Q: What are the target and the starting binder?

A: The target is a bacterial esterase, or possibly one domain of it: MKREYFRWHSPRLGLELGIVVFGHWGAPLVGFPTSAGDEFELEGQSMVGALSDFIDGGKVKLYTVNSVNNYGFYNKAAHPFHRSYVQAMFDAYLREEVVPFIWDNCQTQGIAISTMGASFGAYHAANTLFKHPDVIKRCFAMSGVYDLKKFMDGLYDDNFYFNNPVDYLANLNDPGLLEQLATCDIHFATGTGPWEDSGQSYQLSEVLSRKGIPHHLDNWGPDGGHDWPFWKHEMREYIGRLF

The starting design is a 74-residue minibinder: MKKFDVSTEEAMREFVESLSERGLEDFIRFLEEALNKFDDDDTVHVIDSDGNQYRIKGKSLEEIYKLAKERRNR

A model of the two together, with the target as the first chain:
């Protein structure tokens, strides 16, 4: 498997950030880590290994990124408005730095990008699609969270609002943006397995349904748990079926 | 964008000297956390603010780390 590492200073985040790139060609797929993970987590948890035949076969080209959550929502020493500010800057980093990098790396300007992630990574995968449906056309969000109010210590600002999908989608009335979202292929995975809490997946699905935004909510039952073995199986099913 | 292969001792020194003081400290910290994440044949690409791309093989990272620490101590 081809493996390359790219690193640069993000002017939006004020941080040196890296990306690991797996494969030669294929549909670009951005992999987000769980919790406060870094760009090495998906490889270290054998998610990259679980997808290796799809990567080597040229179905997907996988880009694994940092979460920056240690500077943002997981930074309990920071004021909550700094936490939401970091998320706003991470979203800008994804759209203005990572997307152009992927287009150059794939040698195809404007190629549609997919996202994937589990737990907090599911939030990042879905939020990036919702905020940028012109360039992110497919997401796979497994065992996700989509209401992040618990990270704000009871506080609430504009940066948080525009990065809390259960809130900003519920109030979304822009017909152009709704039309773009209707062209996206959105997949949520949840279940009844170990440590799984399906509540926020169903909550977000209800918001999307009320706004008429097409999506798939997959309940895997006992085979849908909050852990890497389940997420690896789920991603193999999605990539094998849809790419 | 200019691309530079950091493959010789001279090229490694030039790369280290090209870093800002902040960039030097950031790169040292990166290697202290991540050096063991790279095999000898892996390629690490560092892109500077001007868009120049420095291509570094994993086998060179330990020597670059040593040179970077030497520069920090000057």
């Amino acid at each position: 498997m081809k493996r390359e590492y790219f690193r640069w200073h993000s002017p939006r985040l004020g941080l040196e950030l890296g990306i690991v790139v797996f494969g030669h060609w294929g549909a670009p797929l951005v992999g987000f880590p769980t919790s406060a993970g870094d760009e090495f987590e998906l490889e270290g948890q054998s998610m990259v290994g679980a997808l290796s035949d799809f990567i080597d076969g040229g179905k997907v080209k996988l880009y694994t990124v940092n979460s920056v959550n240690n500077y943002g929502f997981y930074n309990k020493a920071a004021h909550p408005f700094h936490r939401s500010y970091v998320q706003a800057m991470f979203d800008a980093y994804l759209r203005e730095e990572v997307v152009p990098f992927i287009w150059d790396n794939c040698q195809t300007q404007g190629i549609a990008i997919s996202t994937m992630g589990a737990s907090f990574g599911a939030y990042h995968a879905a939020n990036t699609l919702f905020k940028h449906p012109d360039v992110i056309k497919r997401c796979f969000a497994m065992s996700g969270v989509y209401d992040l109010k618990k990270f704000m210590d009871g506080l609430y600002d504009d940066n948080f609002y525009f990065n809390n999908p259960v809130d900003y989608l519920a109030n979304l009335n822009d017909p152009g943006l709704l039309e773009q979202l209707a062209t996206c292929d959105i997949h949520f995975a949840t279940g009844t397995g170990p440590w799984e809490d399906s509540g926020q997946s169903y909550q977000l699905s209800e918001v999307l349904s009320r706004k008429g935004i097409p999506h798939h909510l997959d309940n895997w039952g006992p085979d849908g748990g909050h852990d890497w073995p389940f997420w690896k199986h789920e991603m193999r099913e999605y990539i094998g079926r849809l790419f | 964008m200019k691309k530079f292969d950091v493959s010789t001792e001279e090229a490694m020194r030039e790369f280290v000297e090209s870093l800002s003081e902040r960039g030097l400290e950031d790169f040292i910290r990166f290697l202290e956390e991540a050096l063991n994440k790279f095999d000898d044949d892996d390629t690490v690409h560092v892109i500077d603010s001007d868009g120049n791309q420095y291509r570094i093989k994993g086998k060179s990272l330990e020597e670059i780390y040593k040179l970077a620490k030497e520069r920090r101590n000057r």

Q: Where do they meet?

A: The binder's second strand pairs with a target strand through backbone hydrogen bonds to Tyr5 and Arg7. Its second helix lies over target Tyr5, Arg7, Glu16 and Phe40. All structures and outcomes here are computed predictions, not measurements. Each step modifies the current lead, initially the starting design, and is compared with it.

Q: What does p.Phe30Arg + p.Asp42Asn + p.Ile47Leu + p.Gln53Met do?

A: Phe30 rests on target Tyr5 and Arg7, and Asp42 forms a salt bridge with target Arg3. Ile47 pairs with target Arg7 and touches Trp8, while Gln53 grazes target Phe6. The variant is expected to be a much weaker binder, with no reliable placement. A positive charge beside target Arg7 and removal of the salt bridge's acid are plausible causes.

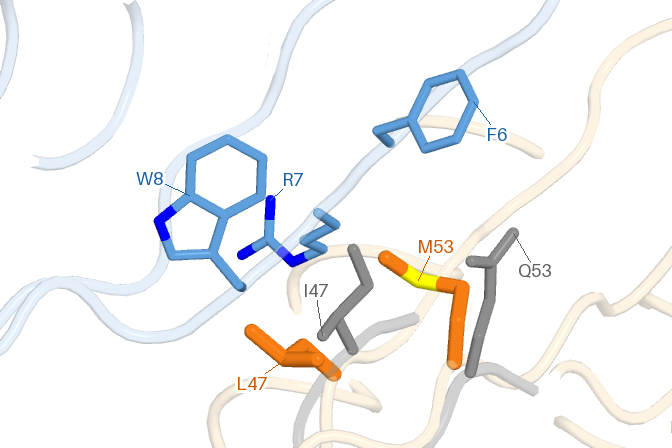
p.Ile47Leu and p.Gln53Met are overlaid on the earlier pose near target Phe6, Arg7 and Trp8, with old side chains gray, new ones orange and target residues blue. Here and below, any dashes link polar atoms that lie close in one sampled model; the description keeps to bonds found in a majority of the models.

Q: And p.Lys37Met + p.Phe38Leu + p.Val46Tyr + p.Gln53Leu?

A: Lys37 makes a backbone hydrogen bond to target Arg3 and touches Phe40. The loop's Phe38 contacts target Tyr5 and Phe40, while Val46 and Gln53 skim target Arg7 and Phe6, respectively. A much weaker binder is expected. Met37 keeps its contacts, Tyr46 reaches target Arg7 and Glu16, and Leu53 has no stable partner. Leu38 only brushes the target, so lost aromatic packing may outweigh the gains.

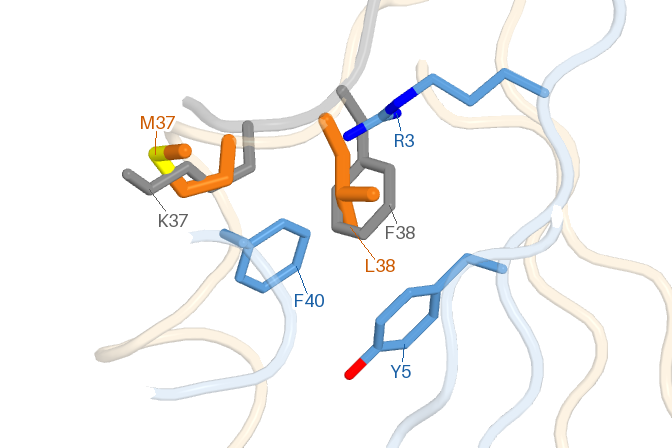
p.Lys37Met and p.Phe38Leu appear with target Arg3, Tyr5 and Phe40.

Q: What about p.Asp26Ser + p.Ala34Gln, in the second helix?

A: Asp26 sits against target Glu16, acid beside acid, and Ala34 touches target Phe40. This is expected to be a stronger binder and becomes the current lead. Ser26 hydrogen-bonds to target Arg7, and Gln34 to target Asp38, both retaining their packing. Relief of charge repulsion and the added bonds could each contribute.

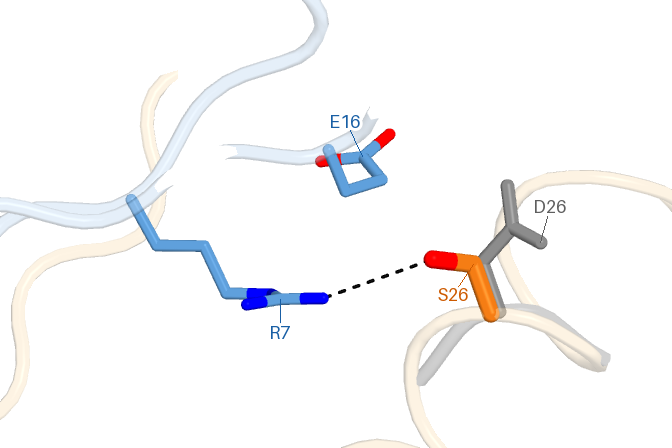
p.Asp26Ser is shown with target Arg7 and Glu16.

Q: How does p.Phe30Leu + p.Glu33Lys fare?

A: Phe30 covers target Tyr5 and Arg7, while Glu33 has no lasting contact. The pair is expected to give a weaker binder. Leu30 keeps both partners and adds target Phe40, but Lys37 loses Phe40, and Lys33 finds no partner. A flat ring may fit here better than leucine, though the charge reversal could also matter.

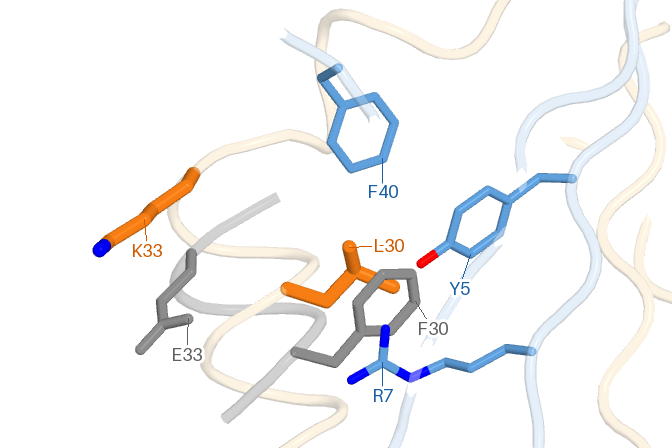
p.Phe30Leu and p.Glu33Lys appear with target Tyr5, Arg7 and Phe40.

Q: What happens with p.Thr43Ile + p.Ile47Trp, on the pairing strand?

A: Thr43 and Ile47 bond through the backbone to target Tyr5 and Arg7, respectively, and Ile47 touches target Trp8. The result is expected to be a weaker binder. Those contacts survive and Trp47 adds target Phe6, so the contacts leave the decline unexplained.

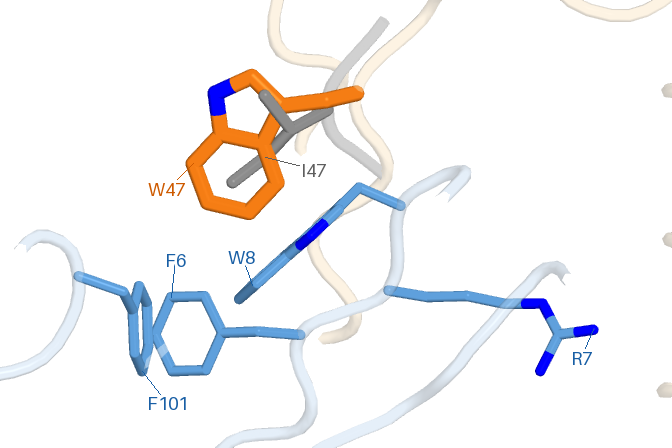
p.Ile47Trp is shown with target Phe6, Arg7, Trp8 and Phe101.

Q: And p.Lys37Gln + p.Val44Ile?

A: Lys37 engages target Arg3 and Phe40, and Val44 leans on target Tyr5. This is expected to be about as strong a binder as the current lead, which stays. Both replacements preserve the contacts, suggesting that position 37 can do without its charge and position 44 has room for another carbon.

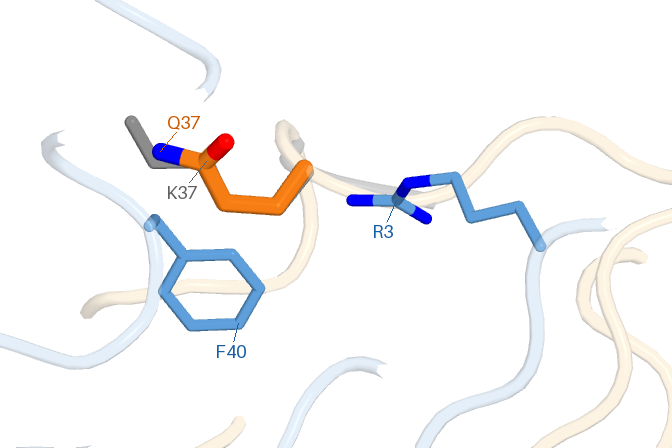
p.Lys37Gln appears with target Arg3 and Phe40.

Q: What follows from p.Ser26His + p.Phe30Ile + p.Lys37Gln + p.Ile47Lys?

A: Ser26, Phe30 and Ile47 all contact target Arg7, and Lys37 meets target Arg3 and Phe40. Together the substitutions are expected to make a much weaker binder. No dependable pose emerges. Since Gln37 is tolerated in the previous step, suspicion falls on the changes around target Arg7, including a charge replacing hydrophobic Ile47.

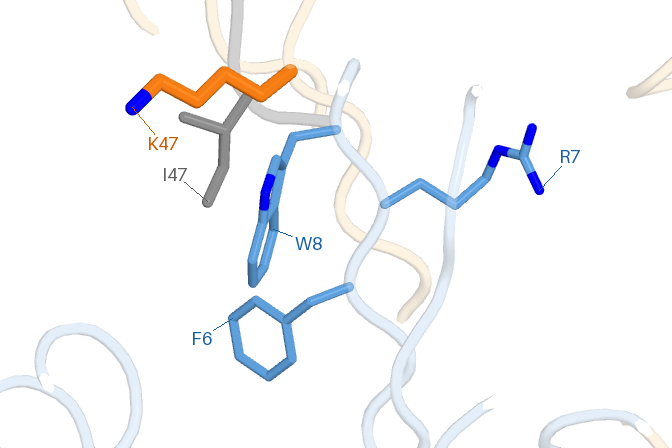
p.Ile47Lys is shown with target Phe6, Arg7 and Trp8.

Q: How about p.Phe30Ile + p.Val44Thr?

A: Phe30 and Val44 both lie against target Tyr5, with Phe30 also on Arg7. A weaker binder is expected. Ile30 trades target Arg7 for Phe40, and polar Thr44 scarcely reaches Tyr5. Lys37 loses its contacts, and Glu33 approaches the like-charged target Asp38, although Asp42 gains packing on target Arg3. Thinner hydrophobic cover over Tyr5 may let the helix shift.

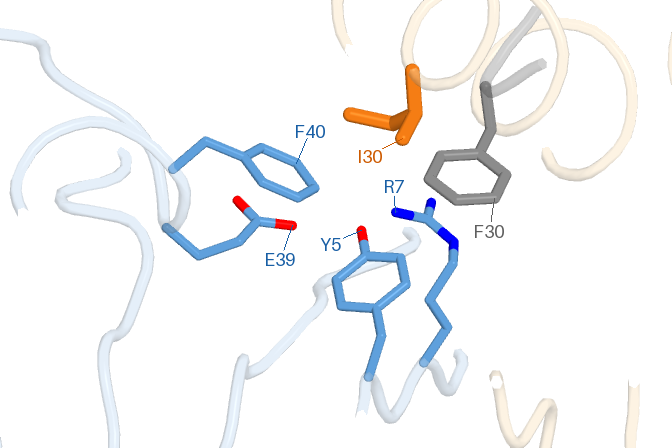
p.Phe30Ile appears with target Tyr5, Arg7, Glu39 and Phe40.

Q: And p.Phe30Leu + p.Gln34Thr?

A: Phe30 contacts target Tyr5 and Arg7, while Gln34 bonds to target Asp38 and touches Phe40. This is expected to be a much weaker binder. The packing partners remain, but the hydrogen bond goes. The decline exceeds that of the earlier Leu30 variant, hinting that threonine, whose branching suits helices poorly, adds a cost.

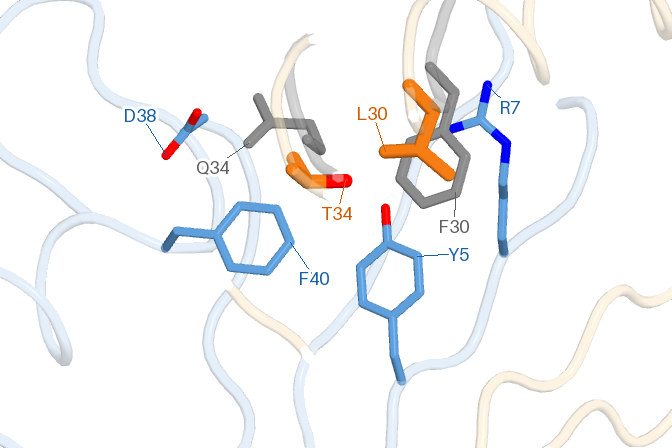
p.Phe30Leu and p.Gln34Thr are shown with target Tyr5, Arg7, Asp38 and Phe40.

Q: What does p.Lys37Leu + p.Phe38Val + p.Thr43Val + p.His45Tyr do?

A: Lys37 and Phe38 share target Phe40, and Thr43 and His45 pair with the target strand. His45 also bonds to target Glu4 and touches Phe6. The expectation is a much weaker binder. Val43 and Tyr45 preserve the strand contacts, but Leu37 and Val38 lose steady contact, suggesting that strand pairing alone is insufficient.

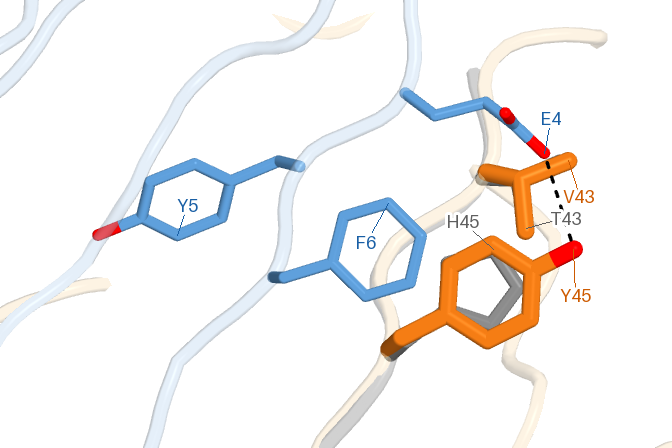
p.His45Tyr and p.Thr43Val appear with target Glu4, Tyr5 and Phe6.

Q: And p.Gln34Phe + p.Lys37Arg + p.Val46Leu + p.Ile47Ala?

A: Gln34 and Lys37 touch target Phe40, Val46 grazes target Arg7, and Ile47 rests on target Trp8. This combination is expected to be a much weaker binder. Packing partners persist and Leu46 settles against target Arg7, but the hydrogen bonds from position 34 to target Asp38 and from Ser26 to target Arg7 disappear. Those losses and alanine's smaller surface may contribute.

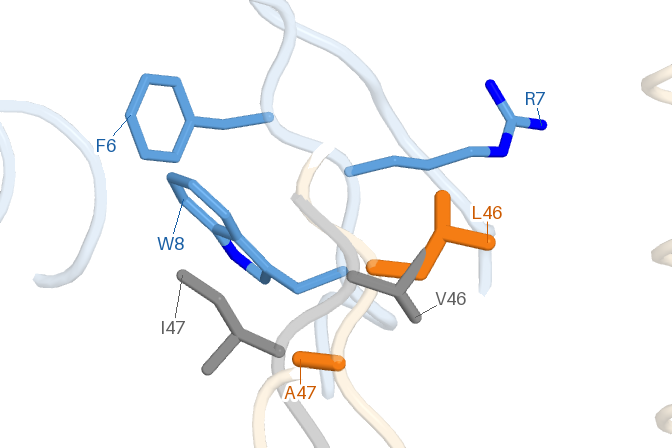
p.Ile47Ala and p.Val46Leu are shown with target Phe6, Arg7 and Trp8.

Q: What comes of p.Asp5Glu + p.His45Val?

A: Asp5, in the first strand, has no steady partner, while His45 contacts target Glu4 and Phe6 and joins the strand pairing. The variant is expected to be a stronger binder and takes over as the current lead. Glu5 stays out of contact. Val45 keeps the pairing and target Phe6 but releases Glu4, which forms a salt bridge with binder Arg55. Valine favors strands and may leave room for that bridge.

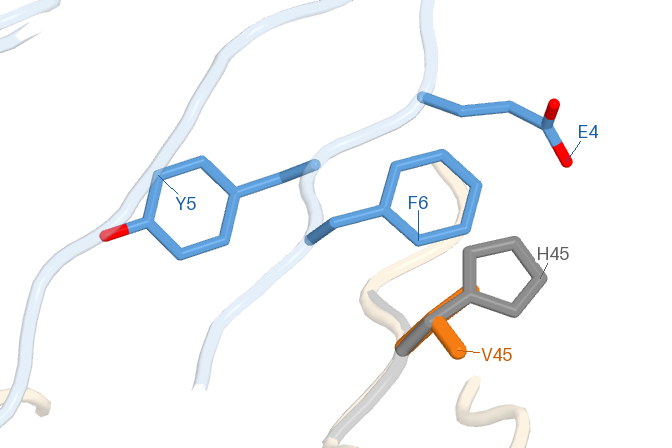
p.His45Val appears with target Glu4, Tyr5 and Phe6.

Q: And p.Val45Gln + p.Ile47Leu?

A: Val45 touches target Phe6, and in the current lead Ile47 reaches target Phe101 as well as Trp8. A weaker binder is expected. Gln45 bonds to target Glu4, and Gln34 regains a bond to target Asp38 that the current lead lacks, but Leu47 misses Phe101. Hydrophobic fit and strand preference may count for more than those bonds.

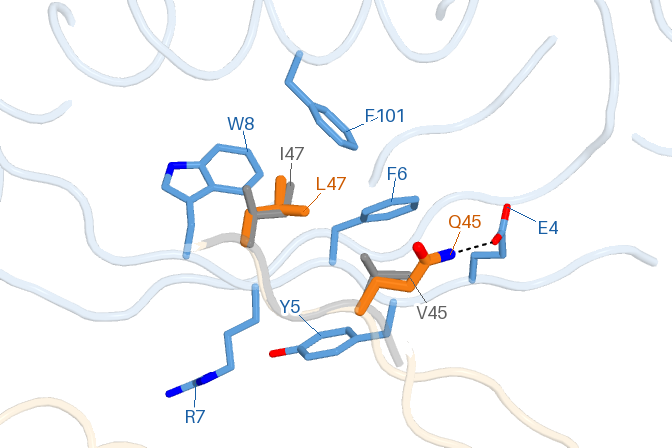
p.Val45Gln and p.Ile47Leu are shown with target Glu4, Tyr5, Phe6, Arg7, Trp8 and Phe101.

Q: What about p.Phe30Ala + p.Lys37Leu?

A: Phe30 lies on target Tyr5 and Arg7, and Lys37 meets target Arg3 and Phe40. This is expected to be a much weaker binder. Ala30 merely brushes target Arg7, and Leu37 target Arg3. Although Phe38 gains contact with target Arg3, the helix probably loses too much support.

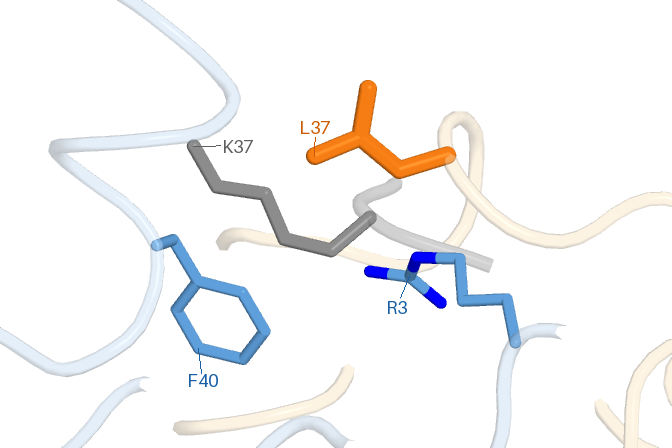
p.Lys37Leu appears with target Arg3 and Phe40.

Q: How does p.Arg22Trp + p.Phe38Ile + p.Val44Pro + p.Arg55Lys turn out?

A: Arg22 touches target His9, Phe38 and Val44 share target Tyr5, and Arg55 bridges to target Glu4. The design is expected to be a much weaker binder, and its position on the target is uncertain. Proline lacks a backbone NH and may distort the pairing strand, though any of the substitutions could contribute.

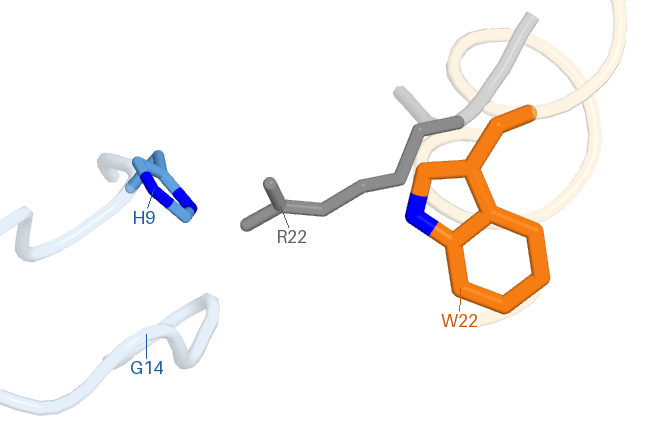
p.Arg22Trp is overlaid on the earlier pose near target His9 and Gly14.

Q: And p.Arg22Tyr + p.Ser26His + p.Val45Trp + p.Val46Tyr?

A: Arg22 rests on target His9, Ser26 bonds to target Arg7, Val45 touches target Phe6, and Val46 skims target Arg7. A much weaker binder is expected. Tyr22 bonds to the target backbone from Gly14 to Glu16, Trp45 to target Glu4, and Tyr46 to target Glu16. However, His26 lacks serine's bond and Arg55 loses its salt bridge, so the bulky rings may displace more useful interactions.

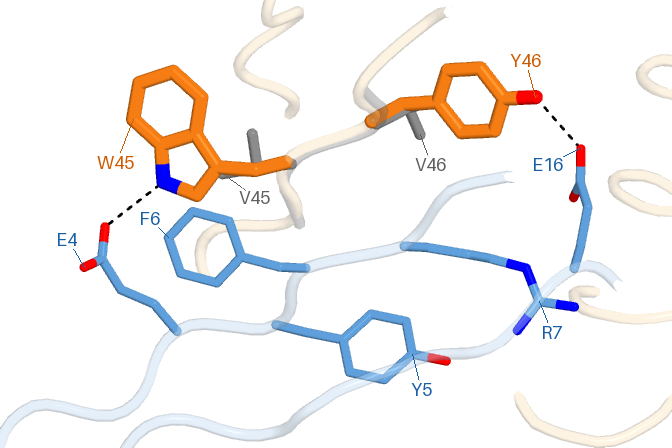
p.Val45Trp and p.Val46Tyr appear with target Glu4, Tyr5, Phe6, Arg7 and Glu16.

Q: What does p.Arg22Tyr + p.Gly23Ser + p.Gln34Asn + p.Gln53Arg do?

A: Arg22 touches target His9 and Gln34 target Phe40, while Gly23 and Gln53 have no stable contacts. This is expected to be a stronger binder and becomes the current lead. Tyr22 bonds to the backbone of target Gly14 and packs on Glu16, Ser23 bonds to target Glu16, and Arg53 forms a salt bridge with target Asp104. Asn34 keeps target Phe40, which Phe30 now reaches, and Phe27 meets target Arg7. The broader interface probably helps, but no single substitution can be credited.

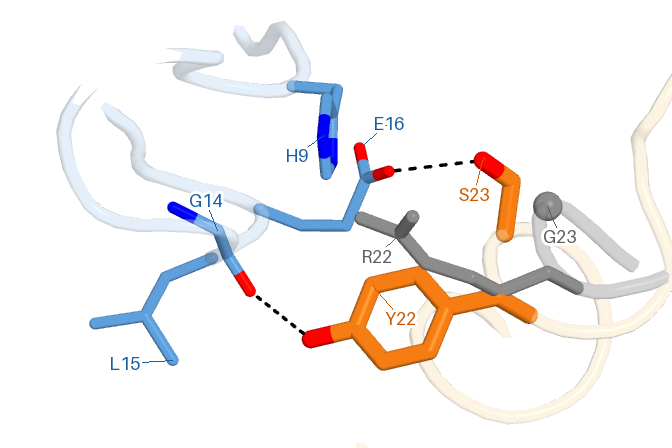
p.Arg22Tyr and p.Gly23Ser are shown with target His9, Gly14, Leu15 and Glu16.

Q: And p.Phe30Tyr + p.Ile47Val?

A: Phe30 contacts target Tyr5, Arg7 and Phe40, and Ile47 touches target Trp8 and Phe101. The pair is expected to give a much weaker binder. Tyr30 keeps its packing and adds a hydrogen bond to target Tyr5, but Val47 retains only its backbone bond. Lost hydrophobic contact is a likely cause, though burying the new hydroxyl may also be costly.

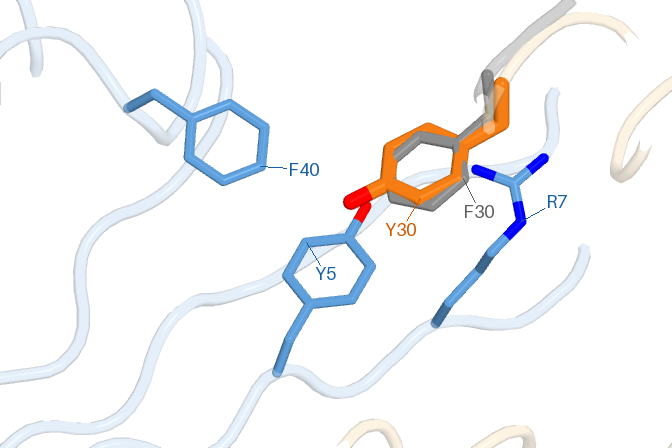
p.Phe30Tyr appears with target Tyr5, Arg7 and Phe40.

Q: Which design comes out best?

A: The best carries p.Asp5Glu + p.Arg22Tyr + p.Gly23Ser + p.Asp26Ser + p.Ala34Asn + p.His45Val + p.Gln53Arg. It is expected to be a much stronger binder than the start, with a confidently predicted interface.

Its sequence is: MKKFEVSTEEAMREFVESLSEYSLESFIRFLEENLNKFDDDDTVVVIDSDGNRYRIKGKSLEEIYKLAKERRNR

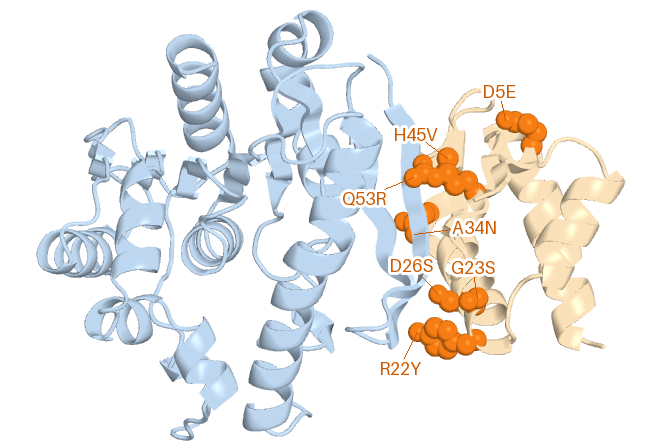
The final complex shows the target in pale blue, the binder in pale orange and side chains differing from the start as orange spheres.

Q: What does this target want from a binder?

A: The predictions favor backbone pairing from binder positions 43, 45 and 47 to target Tyr5 and Arg7, with compact Val45 on target Phe6 and Ile47 reaching target Trp8 and Phe101. They favor Phe30 and Phe38 over target Tyr5 and Phe40, supported by valine or isoleucine at 44 and a long side chain such as lysine or glutamine at 37.

Around that core, they favor neutral hydrogen-bonding residues near target Glu16 (Tyr22, Ser23 and Ser26) and complementary charges: binder Asp42, Arg53 and Arg55 against target Arg3, Asp104 and Glu4, respectively.

They argue against an acid beside target Glu16, bulky rings or proline in the pairing strand, and replacing Phe30, Phe38 or Ile47. Because the substitutions come in groups, each of these preferences remains an inference.